# A two-helix minibinder on a bacterial toxin

The binder covers a helical face of a bacterial toxin, where aromatic and aliphatic side chains lie among charged ones. It is 65 residues long and lays two helices across this surface. All structures and binding outcomes here come from computation, and none has been measured.

Target sequence: MASYKLSSAAESDLKRIWFRGLDEFGETQADAYYYRFIERFEQLAEQPYIAPAVDDIRQGYRRAVCGVDNIYYRIHGDSIKIMRVLGRQDAQLNL

Starting binder: DNEEKEELKKELEELMKLLREKKKEYRKVKASGDDSEASKEKAEELLDEILEIMDKIHVVRRKLQ

Here is the predicted structure of the unmutated complex.
Amino acid sequence: MASYKLSSAAESDLKRIWFRGLDEFGETQADAYYYRFIERFEQLAEQPYIAPAVDDIRQGYRRAVCGVDNIYYRIHGDSIKIMRVLGRQDAQLNL
Amino acid sequence: DNEEKEELKKELEELMKLLREKKKEYRKVKASGDDSEASKEKAEELLDEILEIMDKIHVVRRKLQ
């Protein structure tokens, strides 16, 4: 069974995304967007190589899109680890 | 089976109720305007709990499909 884990930084990223969505768009949309990430993580765990490698940004990372954000992850054995979830403007932040 | 699905529906209702209660508590902490470290820590704990409950709801809904 394919699985994923979140780094502590990715957990913080998701919390930030949720509470900002609550403030900007309301509870229903914030919840729906959060669940899009969960479903996307599950898809990536099942098909880890479907998203392109971005070694030029960070060695060993792959980048998948979800909404207006990018999911950065690594493949680790039979699972994946979600390293960061960052908006496109935030790509200069610590990868 | 039908009995397993009824138990999952009960769990879902309980989780949704808990989620609403935690979100209400979170809004009260944020609306207080309290900038203390204790208030910030409480808000962070509530965010963790809210997302954990949302994760559990996702799992239960998937089982009901």
């Amino acid at each position: 069974m394919a699985s994923y884990k979140l780094s502590s930084a990715a957990e913080s990223d998701l919390k930030r995304i949720w509470f900002r969505g609550l403030d900007e768009f309301g509870e229903t949309q914030a919840d729906a967007y959060y669940y899009r990430f969960i479903e996307r993580f599950e898809q990536l765990a099942e098909q880890p190589y479907i998203a392109p490698a971005v070694d030029d940004i960070r060695q060993g990372y792959r980048r998948a899109v979800c909404g207006v954000d990018n999911i950065y992850y690594r493949i680790h054995g039979d699972s994946i680890k979600i390293m960061r979830v960052l908006g496109r403007q935030d790509a200069q932040l610590n990868l | 089976d039908n009995e397993e699905k009824e138990e999952l529906k009960k769990e879902l209702e309980e989780l949704m109720k808990l989620l609403r209660e935690k979100k209400k508590e979170y809004r009260k902490v944020k609306a207080s305007g309290d900038d203390s470290e204790a208030s910030k820590e409480k808000a962070e704990e509530l965010l963790d709990e809210i997302l954990e409950i949302m994760d559990k709801i996702h799992v239960v809904r998937r089982k009901l499909q």

Each mutant is built from and compared with the best binder so far, called the parent. Mutations are always in the binder.

## The helical face from W18 to I38

What does I50L do to a helix 2 residue that rests against target W18? Predicted binding is reduced. Leucine still touches W18, and binder Y26 and K30 even gain contacts, so the contacts alone do not explain the decline.

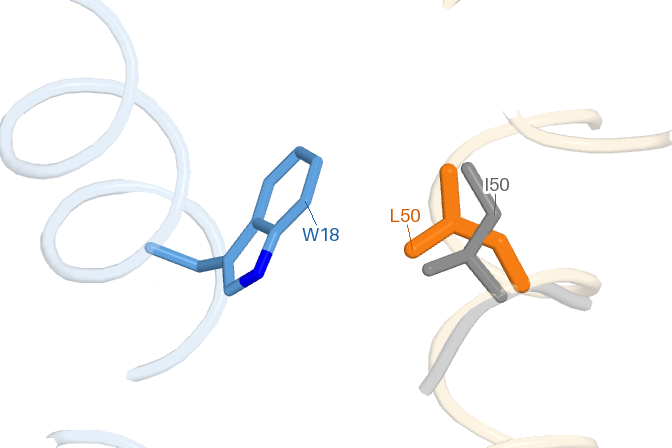
The I50L mutation beside target W18, with the old side chain in gray, the new one in orange and target residues in blue. These views use one predicted model apiece and draw its polar contacts as dashes; the text goes by what most predictions agree on, which may be fewer bonds.

What happens when D55Y replaces a helix 2 aspartate that touches and hydrogen-bonds to target Y34? Predicted affinity increases, and this mutant becomes the parent. The tyrosine gives up that bond and packs against target I38, while binder Y26 reaches target W18 and binder L51 gains target L14. A large ring probably covers this nonpolar patch better than a short, charged group.

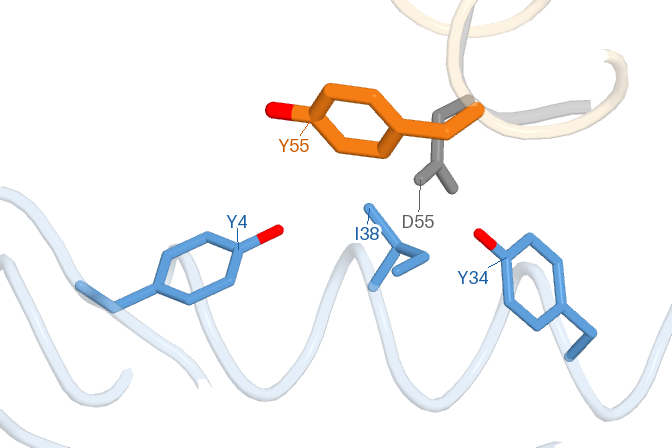
D55Y with target Y4, Y34 and I38.

## The acidic edge and the aromatic center

How does K23I+R27F fare on helix 1, where both original residues form salt bridges to target E27, and K23 also pairs with target D31 and lies against W18? It comes out far behind in the prediction, with no reliable bound arrangement. Removing positive charge opposite an acidic patch is a plausible cause, though the two mutations cannot be judged separately.

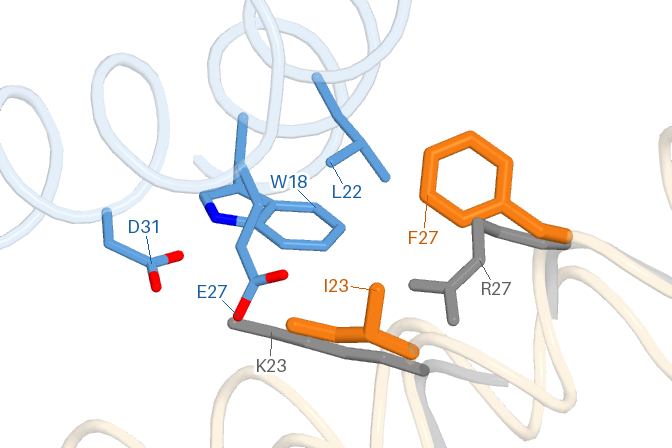
K23I+R27F with target W18, L22, E27 and D31.

What is the effect of Y26A, which removes a helix 1 ring lying against target W18 and L22? It is predicted to be deleterious. Alanine makes no lasting contact with the target, and new contacts from binder K30 to target F19 and D23 do not compensate. The position seems to need enough bulk to reach the hydrophobic surface.

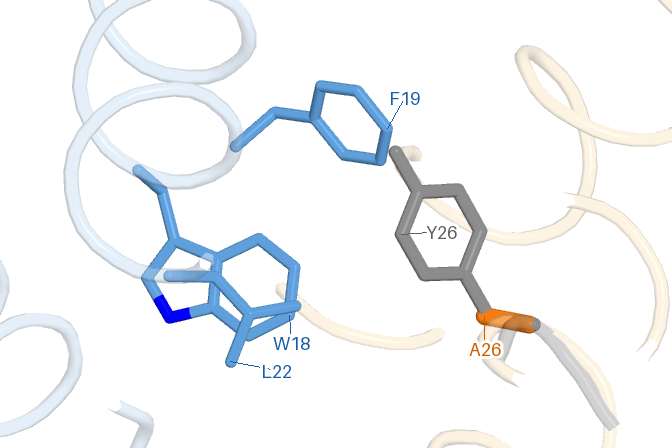
Y26A with target W18, F19 and L22.

What does L51F do at the center of helix 2, where leucine sits among target L14, K15, W18 and Y34? Predicted affinity decreases. Phenylalanine touches the same residues, but binder Y26 loses target W18 and L22, and binder L47 loses target F19. The larger ring may wedge its neighbors away from the surface.

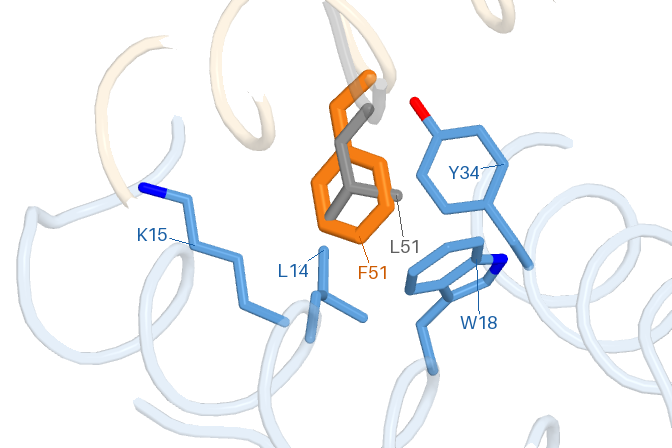
L51F with target L14, K15, W18 and Y34.

How does K23H+I57M compare, given that K23 contacts target W18, E27 and D31 while I57, on helix 2, only grazes target Y35? Predicted binding is greatly reduced, and the binder finds no dependable placement. Histidine is shorter than lysine and mostly neutral, so lost salt bridges are a likely reason, but I57M could also contribute.

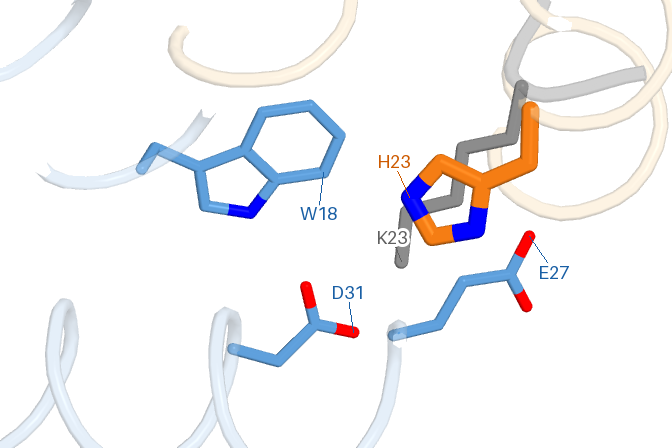
K23H with target W18, E27 and D31.

What follows from L47F, at a helix 2 leucine that nestles against target K15, W18 and F19? The mutant is far inferior by the score. Its position on the target is too uncertain to assign contacts, but a rigid ring may fit poorly where leucine fits closely.

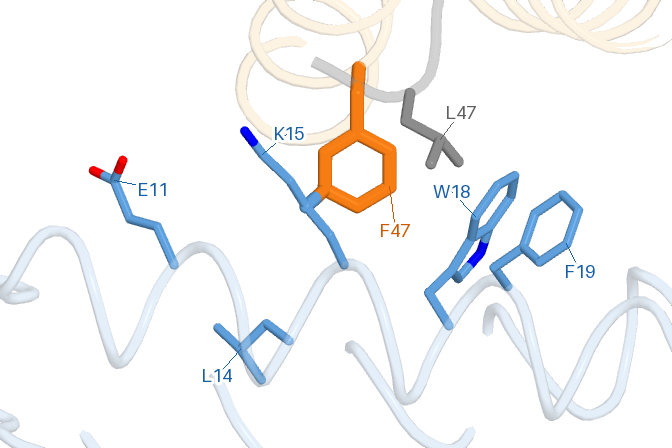
L47F with target E11, L14, K15, W18 and F19.

What about E44N+L51Y, which changes a helix 2 glutamate paired with target K15 and the leucine among target L14, K15, W18 and Y34? Predicted affinity decreases sharply, and no trustworthy complex emerges. Both lost charge and crowding are possible causes, and the earlier L51F result is consistent with crowding.

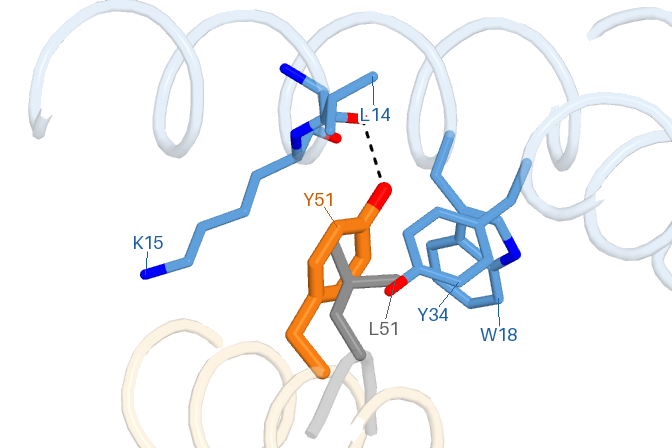
L51Y with target L14, K15, W18 and Y34.

## The second helix, from target E42 to K15

What does R62I do near the end of helix 2, where arginine forms a salt bridge with target E42? Predicted binding is essentially unchanged, and the parent stays. Isoleucine only brushes E42, suggesting that this peripheral ion pair adds little, perhaps because water competes for both charges.

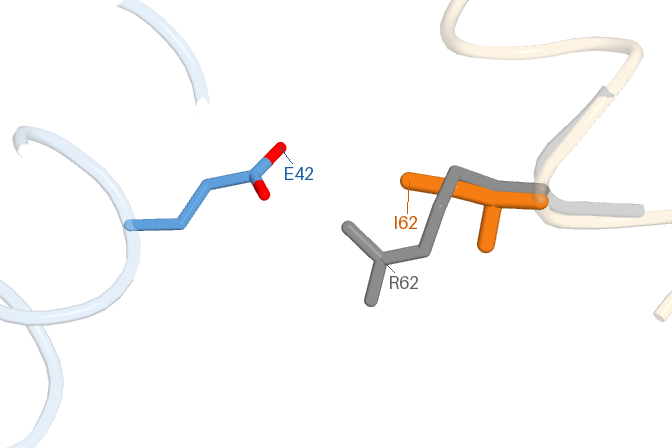
R62I with target E42.

How does L47Q+D48E fare, altering the leucine against target K15, W18 and F19 and the adjacent aspartate paired with target K15? It is predicted to be strongly deleterious. Binder E48 keeps the salt bridge, but Q47 retains only target F19. Binder E44 also loses target K15, and binder Y26 loses target W18. A polar amide probably suits this packed site poorly, although the longer acid may share the blame.

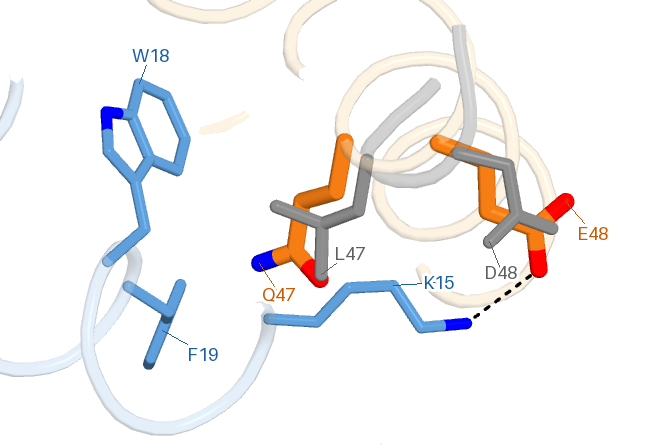
L47Q+D48E with target K15, W18 and F19.

What happens with Y55S, which exchanges the ring against target I38 for a small polar side chain? The mutant falls far behind in the prediction. Serine hydrogen-bonds to target Y34, as the starting aspartate did, but leaves I38 untouched. Taken together, these variants suggest that nonpolar coverage is worth more here than the hydrogen bond.

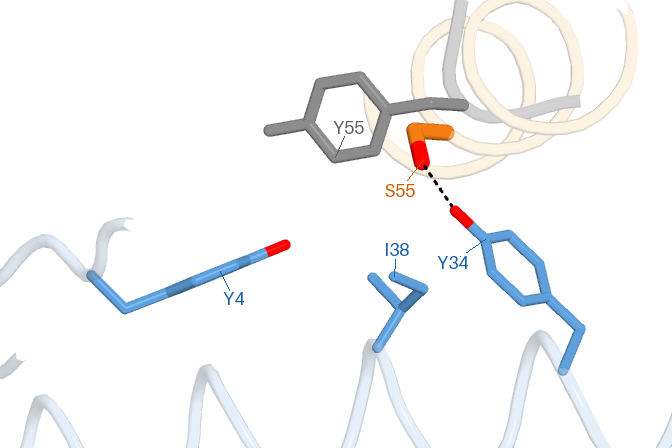
Y55S with target Y4, Y34 and I38.

What does L51E do to the leucine surrounded by target L14, K15, W18 and Y34? Predicted binding is severely reduced, with no credible docked structure. Despite the nearby lysine, burying a carboxylate among nonpolar groups probably costs too much, since it must shed its water.

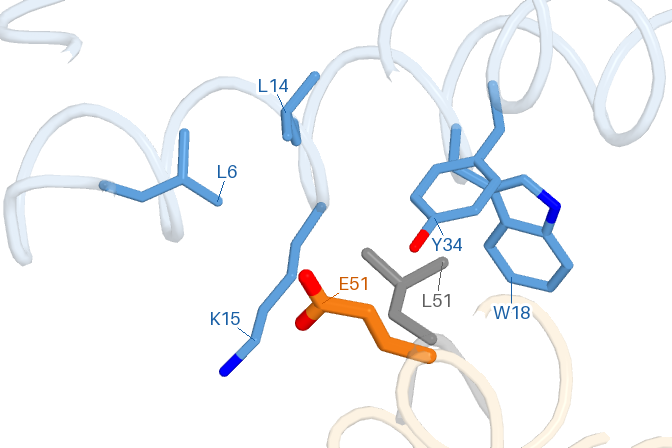
L51E with target L6, L14, K15, W18 and Y34.

What is the result of E44A, which removes a salt bridge to target K15? Predicted affinity decreases. Alanine has no sustained target contact, while binder L47 loses target F19 and binder L51 loses target L14. The ion pair may help hold this end of the helix in place.

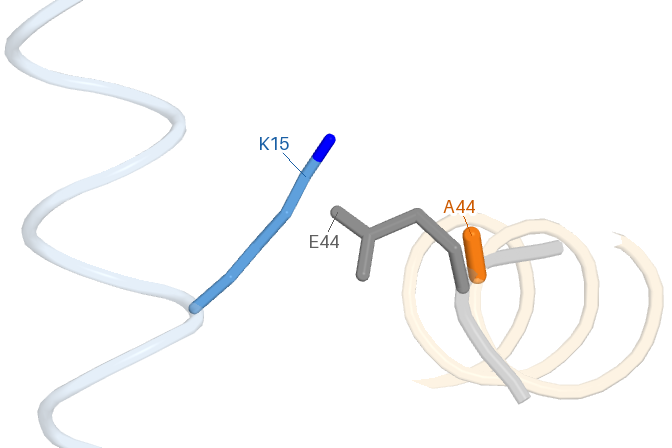
E44A with target K15.

## Around target W18 and Y35

How does Y26F compare, taking the hydroxyl off the ring that touches target W18 and L22? Predicted binding is improved, making this mutant the new parent. Phenylalanine keeps those contacts and adds target F19, which binder K30 now also touches, though binder L47 no longer does. A wholly nonpolar ring probably settles more easily into this hydrophobic patch.

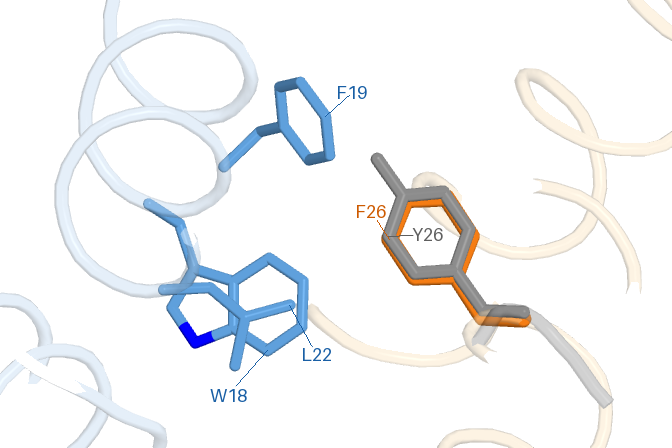
Y26F with target W18, F19 and L22.

What does L47F do in this parent, where the leucine contacts target K15 and W18? It is again far inferior by the score. This time the ring can be placed and touches the same residues, but binder F26 loses target W18 and L22, and binder L51 loses target L14. Extra bulk appears to disturb the surrounding packing.

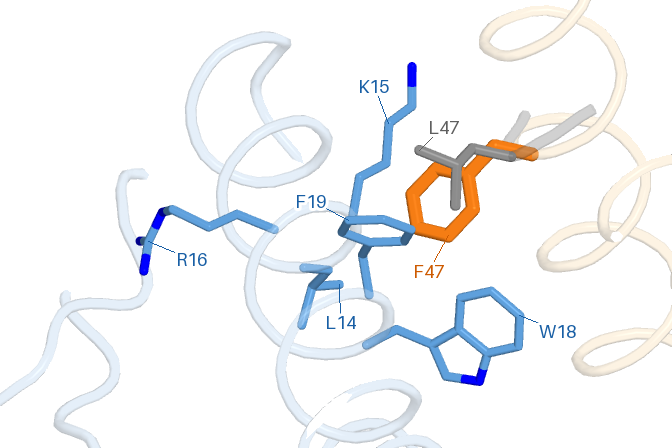
L47F with target L14, K15, R16, W18 and F19.

What comes of E44D+M54L, changing the acid paired with target K15 and a helix 2 methionine against target W18, D31, Y34 and Y35? The mutant comes out ahead in the prediction and becomes the parent. Binder D44 keeps the salt bridge. Binder L54 keeps target D31, Y34 and Y35, but loses W18 and a backbone hydrogen bond with Y35. The contacts do not explain the gain. Shorter, less flexible side chains may cost less to fix in place, but neither mutation can be credited alone.

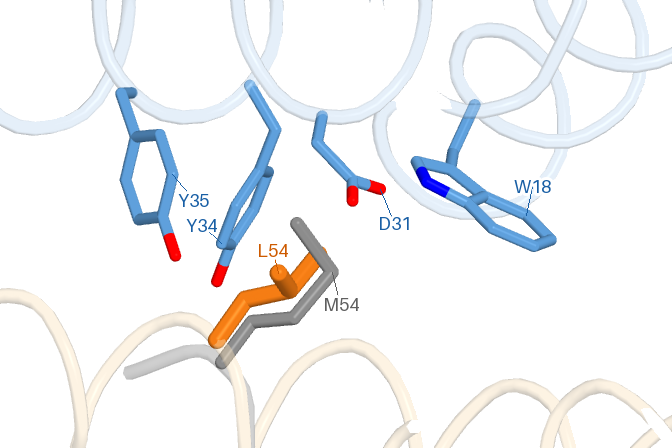
M54L with target W18, D31, Y34 and Y35.

## The margins of the interface

What does D1S+K17A do, at the binder's first residue and a helix 1 lysine, neither in regular contact with the target? It is predicted to be neutral, so the parent is kept. The replacements also stay clear of the target, which probably explains the result.

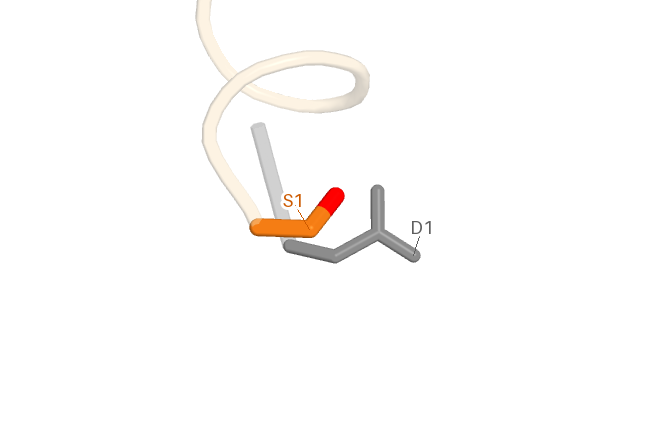
D1S, with no target residue close enough to be drawn.

How does V59N+R62K fare on helix 2, where valine makes no lasting target contact and arginine pairs with target E42? Predicted binding is about unchanged, and the parent stands. Lysine preserves the salt bridge and asparagine just skims E42. As with R62I, this edge seems tolerant.

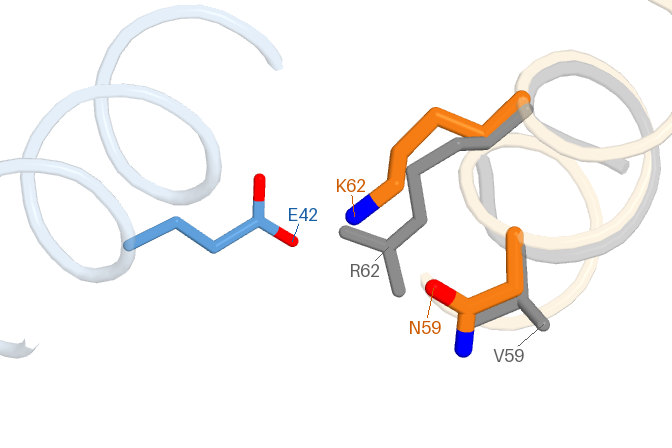
V59N+R62K with target E42.

## What the toxin surface asks of a binder

The best design carries Y26F+E44D+M54L+D55Y. It comes out far ahead of the starting binder in the prediction, and its interface is modeled with confidence.

Final binder: DNEEKEELKKELEELMKLLREKKKEFRKVKASGDDSEASKEKADELLDEILEILYKIHVVRRKLQ

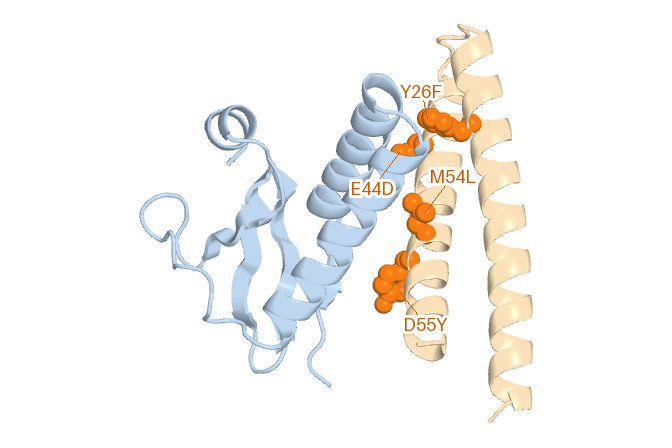
The final complex, with the target in pale blue, the binder in pale orange and the side chains that differ from the start as orange spheres.

The predictions favor a closely fitted hydrophobic center around target W18. In the binder, that means phenylalanine at 26, leucine at 47 and 51, and isoleucine at 50. Further along, they favor tyrosine at 55 to cover target I38. Binder L54 lies against target Y34 and Y35, though its benefit is seen only together with D44, and the untested binder H58 meets target Y35, I38 and E42.

Around this center, the favored designs keep complementary charges: acids at binder 44 and 48 facing target K15, and bases at 23 and 27 facing the acidic patch of target E27 and D31. Of these, only position 44 is tested alone. Binder positions 1, 17, 59 and 62 tolerate the substitutions tried.

The predictions argue against aromatic rings or polar side chains at binder 47 and 51, small residues at 26 and 55, and loss of the charges near target K15 and E27. Added bulk is favored where it covers more of the target's nonpolar surface, and disfavored where leucine already seems to fill the space.